The binder, an antibody Fv, covers a mixed surface on a papain fold toxin domain-containing protein from Cyanophyceae. Helical, largely nonpolar residues lie at the centre of this patch, with polar loops and charged side chains around them. All structures and binding outcomes here come from computer prediction, not from experiment.

Target sequence: MILHIQISTNSQDPIYGRICDDSIGELIATTGHHEGVIIEINDGELVFDNIHHQGITRLNWIQNLYSPILDAGLEFQITETYF

Starting design: VH: QVQLQESGPGLVKPSETLSLTCTVSGGSVSDSGHAWGWIRQPPGKGLEWIGSILNETNTGYNPSLKSRVTISVDTSKNQFSLKMNSMTAADTAVYYCARHDAYDDYYSGRTSSSYFAYWGQGTLVTVSS VL: QSALTQPPSVSGAPGQRVAISCTGSSAIFGYGNYVHWYQQLPRTAPKLLIYGTSKRASGVPDRFSGSQSGTSASLVITGLQPEDEADYFCQSRDRILRAAVFGTGTKVTVL

Binder residues carry HC (heavy chain) or LC (light chain), and unprefixed residues belong to the target. Numbering is sequential along each chain. Each candidate is made from, and compared with, the best design so far, called the parent.

## Candidate 1: HC G109L and LC R93L

If the binder undergoes HC G109L and LC R93L, its complex is predicted to form about as readily, so the parent stays. The HC leucine only brushes C20 and G25. The LC leucine gives up arginine's salt bridge to D71 and its packing on Y66, but still lies against L70 and D71. That salt bridge appears dispensable here.

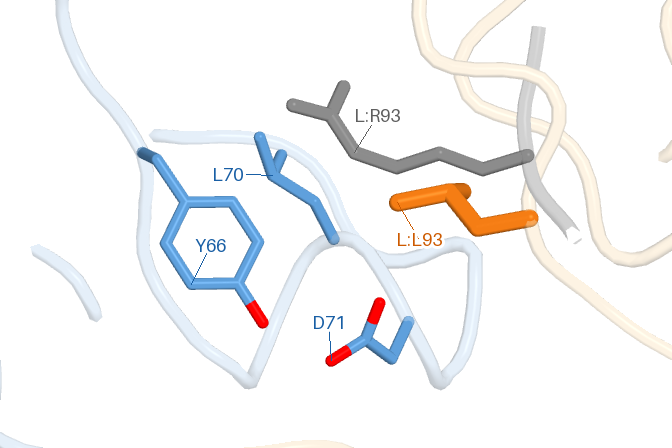
LC R93L beside Y66, L70 and D71, with the old side chain gray, the new one orange and target residues blue. The close-ups each come from a single predicted structure, whose polar contacts are dashed; the text counts only contacts that most of the models share.

## Candidate 2: HC G109D and HC R110S

One would expect the HC G109D, HC R110S variant to bind more weakly than the parent. HC R110 pairs with D22 and rests on Y66, while the variant has no reliable pose. Removing a positive charge and adding a negative one near D22 and E26 plausibly hurts, though the two effects cannot be separated.

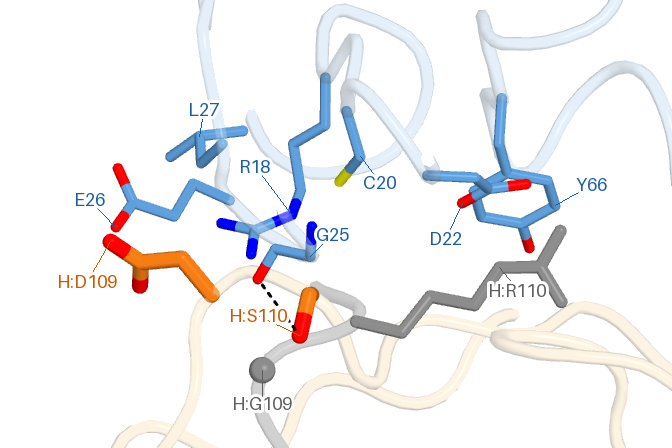
HC G109D and HC R110S near C20, D22, G25, E26 and Y66.

## Candidate 3: HC H34Y

For the HC H34Y variant, the interface is predicted to bind worse. The histidine only grazes Y16, and with tyrosine the complex cannot be placed confidently. So faint a contact does not explain the loss.

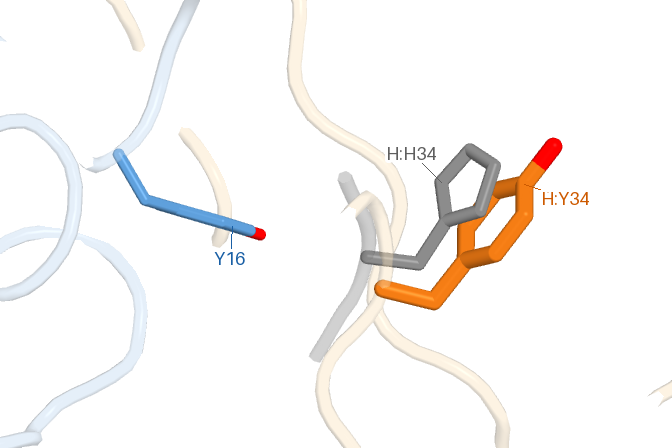
HC H34Y near Y16.

## Candidate 4: HC S52W and HC G60Y

The prediction for HC S52W with HC G60Y is binding greatly weakened relative to the parent. HC S52 hydrogen-bonds to the A72 backbone and nestles against A72 and L74, while HC G60 skims G73 and L74. No dependable pose emerges, probably because this close approach lacks room for one or both aromatic side chains.

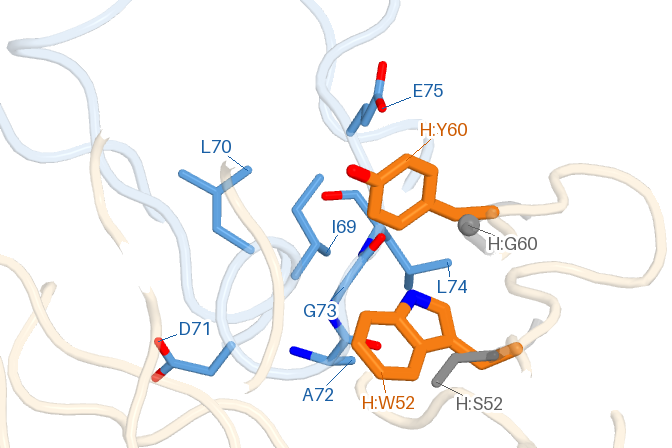
HC S52W and HC G60Y laid onto the parent's pose, near A72, G73 and L74.

## Candidate 5: HC A35I

All told, the HC A35I variant is predicted to bind more strongly, and it becomes the parent. Alanine scarcely reaches Y16, A72 and L74, whereas isoleucine packs against all three and I69. The branched hydrocarbon seems to fill a hydrophobic hollow that a methyl group leaves partly empty. Nearby, the HC S32 backbone gains a hydrogen bond to S11.

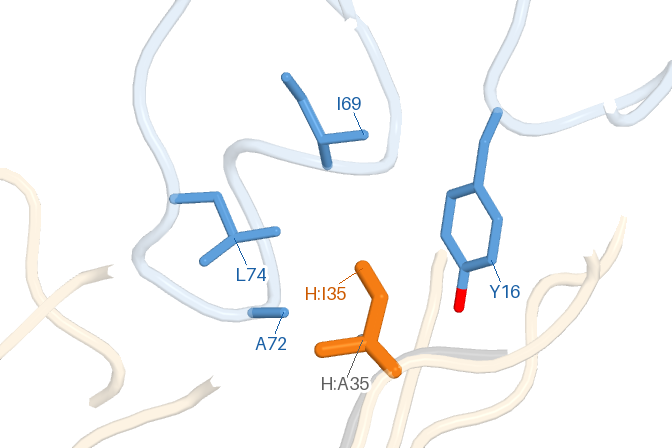
HC A35I among Y16, I69, A72 and L74.

## Candidate 6: HC I35F and HC S108R

In the HC I35F, HC S108R variant, the modelled bond with the target is far weaker than in the parent. HC S108 has no lasting contact to lose, but HC I35 sits among four target residues. With no trustworthy pose, we can only suspect that a rigid ring overfills the hollow; the arginine may also contribute.

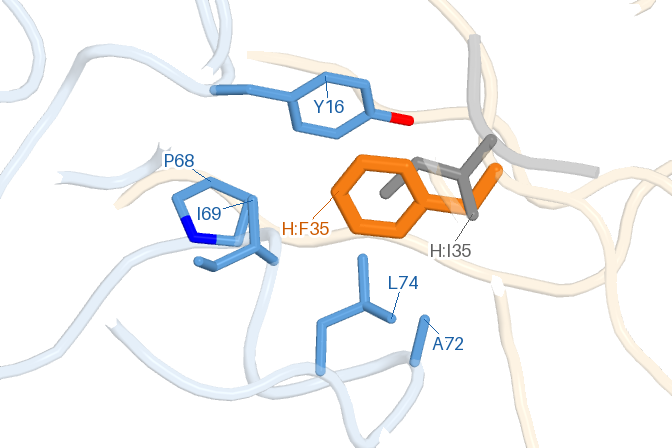
HC I35F beside Y16, P68, I69, A72 and L74.

## Candidate 7: HC T59V and HC Y103R

With HC T59V and HC Y103R, the complex is expected to form about as readily, and neither change is kept. Before and after, HC position 59 just brushes L74 and HC position 103 just brushes I15. Added contacts from HC H100 and HC D101 to Y16 bring no clear benefit.

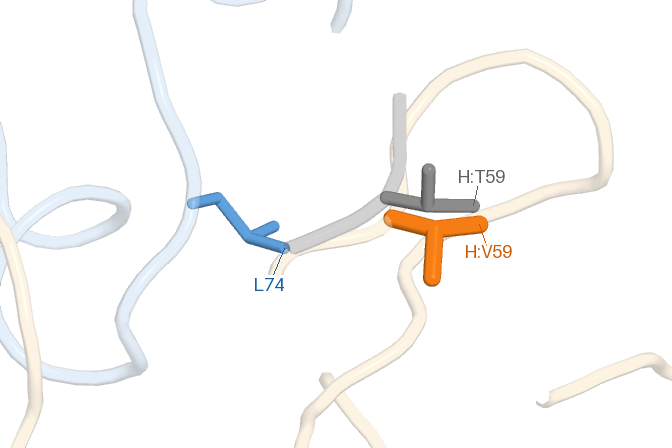
HC T59V near L74.

## Candidate 8: HC S32G and HC D104Y

One would expect the HC S32G, HC D104Y variant to bind less tightly than the parent. The backbone hydrogen bond from HC position 32 to S11 disappears, perhaps because glycine loosens the loop. Tyrosine still leans on R18 but lacks aspartate's salt bridge to it and its contact with I15. Either change could be responsible.

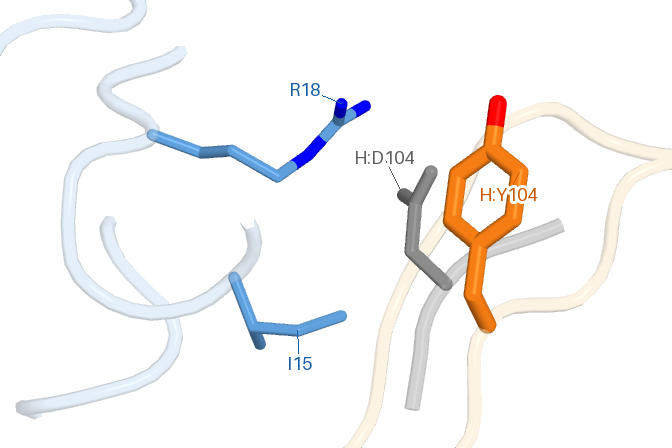
HC D104Y beside I15 and R18.

## Candidate 9: HC N55S and HC R110L

For the HC N55S, HC R110L variant, the computed interface binds worse. Serine preserves asparagine's hydrogen bond to the N10 backbone. Leucine, however, makes no steady contact where arginine engages D22 and Y66, and new polar contacts elsewhere do not compensate. As in candidate 2, losing HC R110 is the likelier cause.

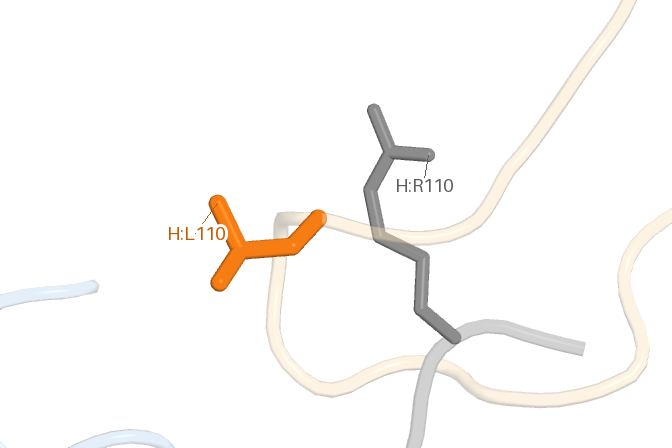
HC R110L, with the parent laid onto the new pose and no target residue close enough to draw.

## Candidate 10: HC D104F

The prediction for HC D104F is binding essentially unchanged, so the parent stays. Phenylalanine gives up the R18 salt bridge but keeps the packing on I15 and R18, while HC K66 gains a salt bridge to E75. Charge is apparently optional at HC position 104, so candidate 8 may owe its loss to the glycine or to tyrosine's hydroxyl.

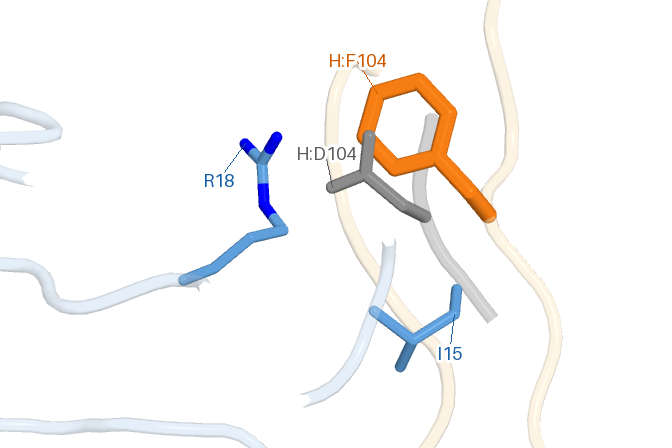
HC D104F beside I15 and R18.

## Candidate 11: HC G33R and HC H100W

Overall, the HC G33R, HC H100W variant is predicted to bind more strongly, and both changes pass into the new parent. Glycine barely meets D13 and Y16; arginine packs on Q12, and neighbouring HC S32 gains a backbone-to-backbone hydrogen bond with Q12. Tryptophan covers D71 and A72 as histidine does, with a larger ring, although the backbone hydrogen bond to Y16 goes.

HC S114 now packs on Y16, and LC R93 trades its D71 salt bridge for a hydrogen bond to the L70 backbone. A firmer hold on the loop and fuller central packing are both plausible explanations, and neither change can take sole credit.

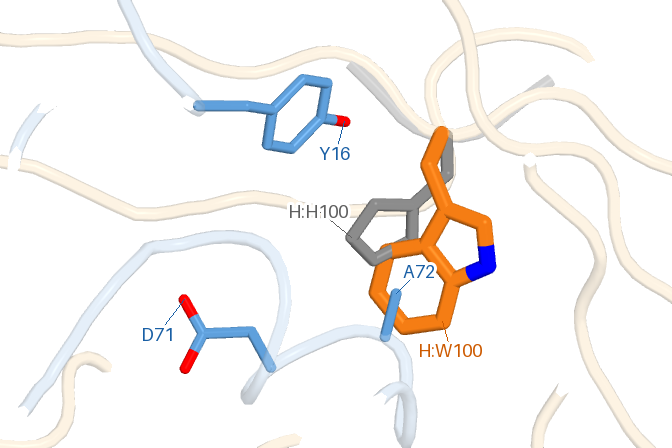
HC H100W beside Y16, D71 and A72.

## Candidate 12: LC A100R

In the LC A100R variant, the predicted bond with the target is far weaker than in the parent. Alanine hardly touches D71, whereas arginine hydrogen-bonds to its backbone and presses on D71 and A72. Yet HC S32 and HC R33 lose their hold on S11 and Q12. The long side chain may act as a wedge, shifting the binder away from that loop.

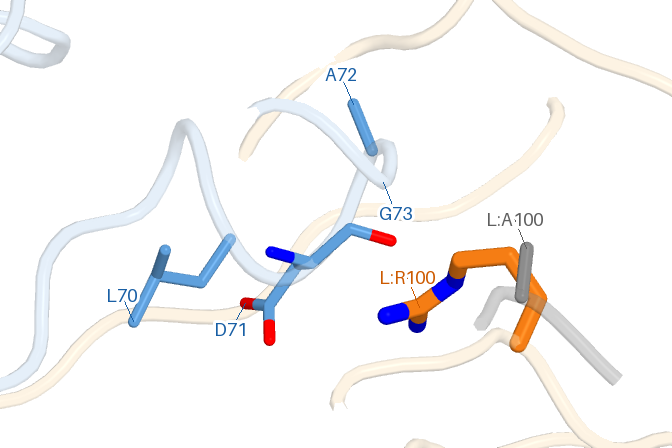
LC A100R beside L70, D71, A72 and G73.

## Candidate 13: HC N58Y

If the binder undergoes HC N58Y, its complex is predicted to form less readily. Asparagine hydrogen-bonds to the T9 backbone and touches L74. Tyrosine instead packs on N10, E75 and Q77, bonding to the backbones of the last two. Meanwhile the Q12 contacts and HC L54's packing on S11 vanish, suggesting that a richer local fit can cost more elsewhere.

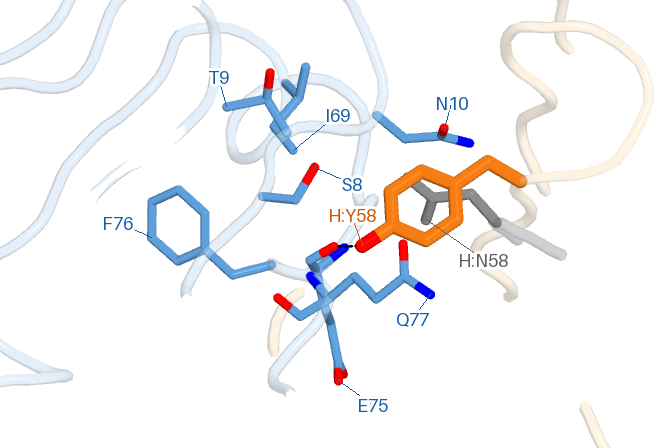
HC N58Y near T9, N10, E75 and Q77.

## Candidate 14: HC R33K and LC R93Q

One would expect the HC R33K, LC R93Q variant to bind far more weakly than the parent. Lysine keeps the charge but leaves Q12, only grazing D13 and Y16, and HC S32 loses its Q12 bond. Glutamine still touches D71 but releases L70. Since an earlier parent tolerates LC R93L in candidate 1, suspicion leans toward the lysine, though neither change is isolated.

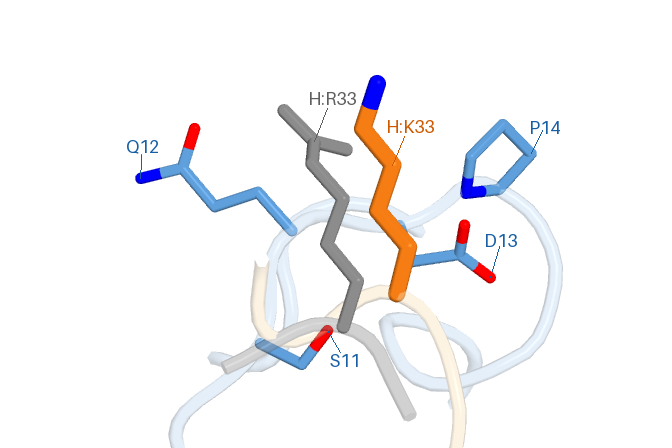
HC R33K near S11, Q12, D13 and P14.

## Candidate 15: HC A102Y and HC Y107D

For the HC A102Y, HC Y107D variant, the modelled interface binds worse. Alanine fits against I15 and Y16, while its replacement keeps only I15. The aspartate loses HC Y107's faint contact with R18 and forms no salt bridge. The Q12 contacts go again, possibly because extra bulk at HC position 102 displaces the binder.

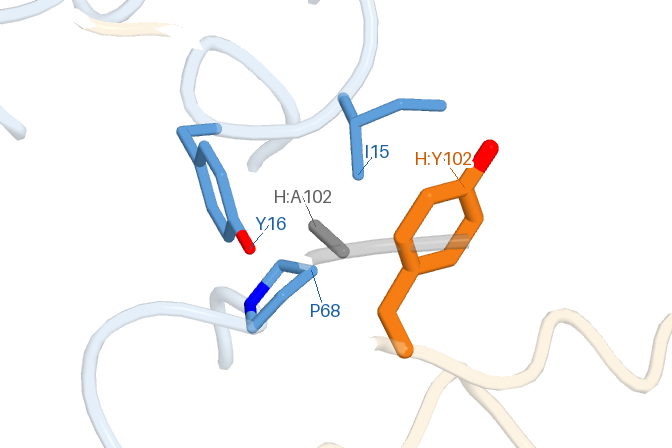
HC A102Y beside I15, Y16 and P68.

## Candidate 16: HC I35V and HC S114R

The prediction for HC I35V with HC S114R is binding much weaker than the parent's. Valine shortens the side chain in the hydrophobic hollow. Arginine replaces a serine that packs on Y16, hydrogen-bonds to the P68 backbone and bonds to D71 through its own backbone. No confident pose results, and underfilling one site or crowding the other could explain it.

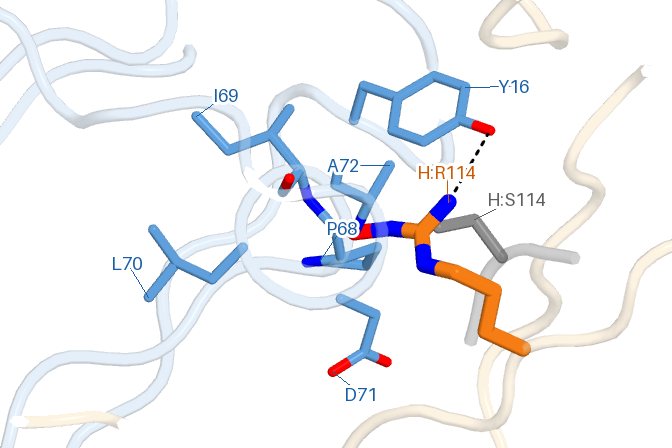
HC S114R near Y16, P68, I69, D71 and A72.

## Candidate 17: HC S114R and LC R95Y

All told, the HC S114R, LC R95Y variant is predicted to bind far more weakly. The tyrosine replaces an arginine that hydrogen-bonds to the Q63 backbone, and again the pose is unreliable. HC S114R is common to this candidate and the previous one, which points to crowding at the serine's site without proving it.

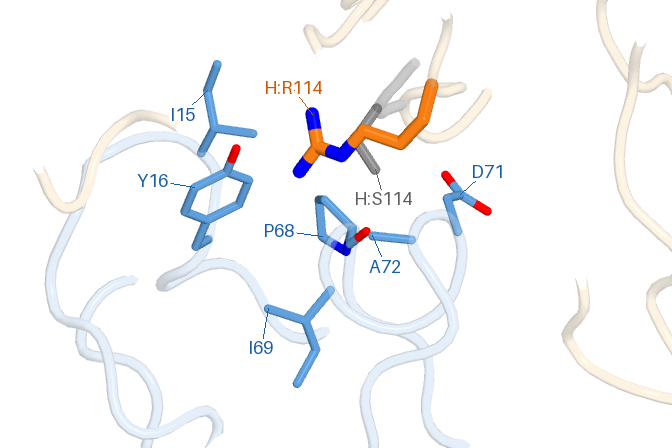
HC S114R near I15, Y16, P68, D71 and A72.

## Candidate 18: HC S32H and HC S114N

In the HC S32H, HC S114N variant, the computed bond with the target is much weaker than in the parent. Histidine keeps the backbone bond to S11 but loses the one to Q12. Asparagine still bonds to the P68 backbone, but loses Y16 and merely packs on D71. Even modest enlargement may disturb HC position 114, though the histidine could share the blame.

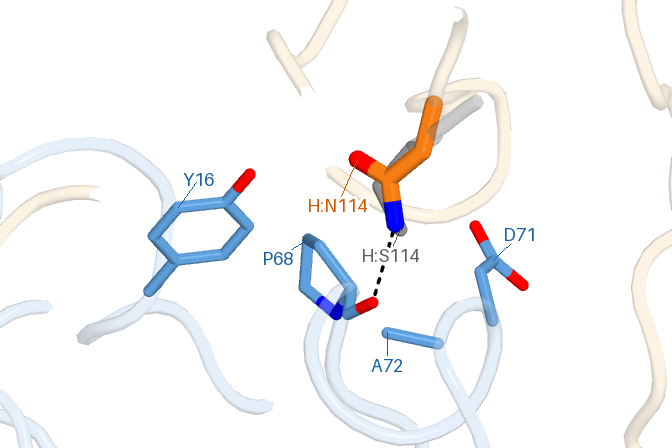
HC S114N beside Y16, P68, D71 and A72.

## What the target wants

The best design is candidate 11, carrying HC G33R, HC A35I and HC H100W. It is predicted to bind far better than the starting design, with a confidently modelled interface.

Final design: VH: QVQLQESGPGLVKPSETLSLTCTVSGGSVSDSRHIWGWIRQPPGKGLEWIGSILNETNTGYNPSLKSRVTISVDTSKNQFSLKMNSMTAADTAVYYCARWDAYDDYYSGRTSSSYFAYWGQGTLVTVSS VL: QSALTQPPSVSGAPGQRVAISCTGSSAIFGYGNYVHWYQQLPRTAPKLLIYGTSKRASGVPDRFSGSQSGTSASLVITGLQPEDEADYFCQSRDRILRAAVFGTGTKVTVL

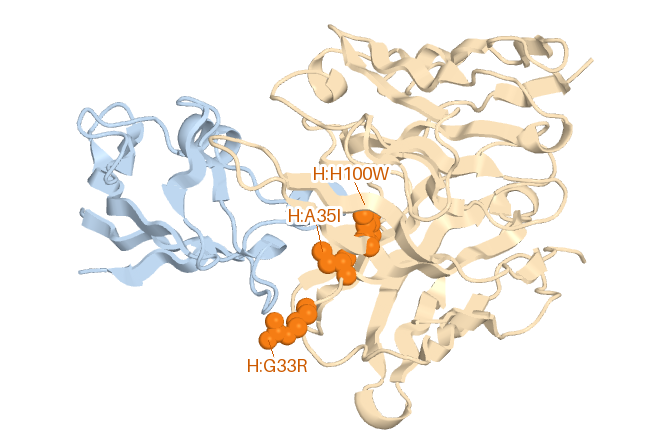
The final complex, with the target pale blue, the binder pale orange and the side chains that differ from the start as orange spheres.

At the centre, the predictions favor isoleucine at HC position 35, filling the hollow formed by Y16, I69, A72 and L74. They also favor tryptophan at HC position 100, over D71 and A72, together with arginine at HC position 33, against Q12. Where the chains approach closely, they favor small residues: HC S52, HC G60, HC A102, HC S114 and LC A100. Only the last of these is tested alone.

Along the loop from T9 to Q12, they favor keeping the hydrogen bonds of HC S32, HC N55, HC T57 and HC N58. Among the charged contacts, HC R110 facing D22 appears worth preserving, while the salt bridges to R18 and D71 look dispensable.

The changes to avoid, on these predictions, are added bulk at the tight positions, tyrosine at HC position 34 or 58, and anything that gains local contacts while loosening the hold on S11 and Q12.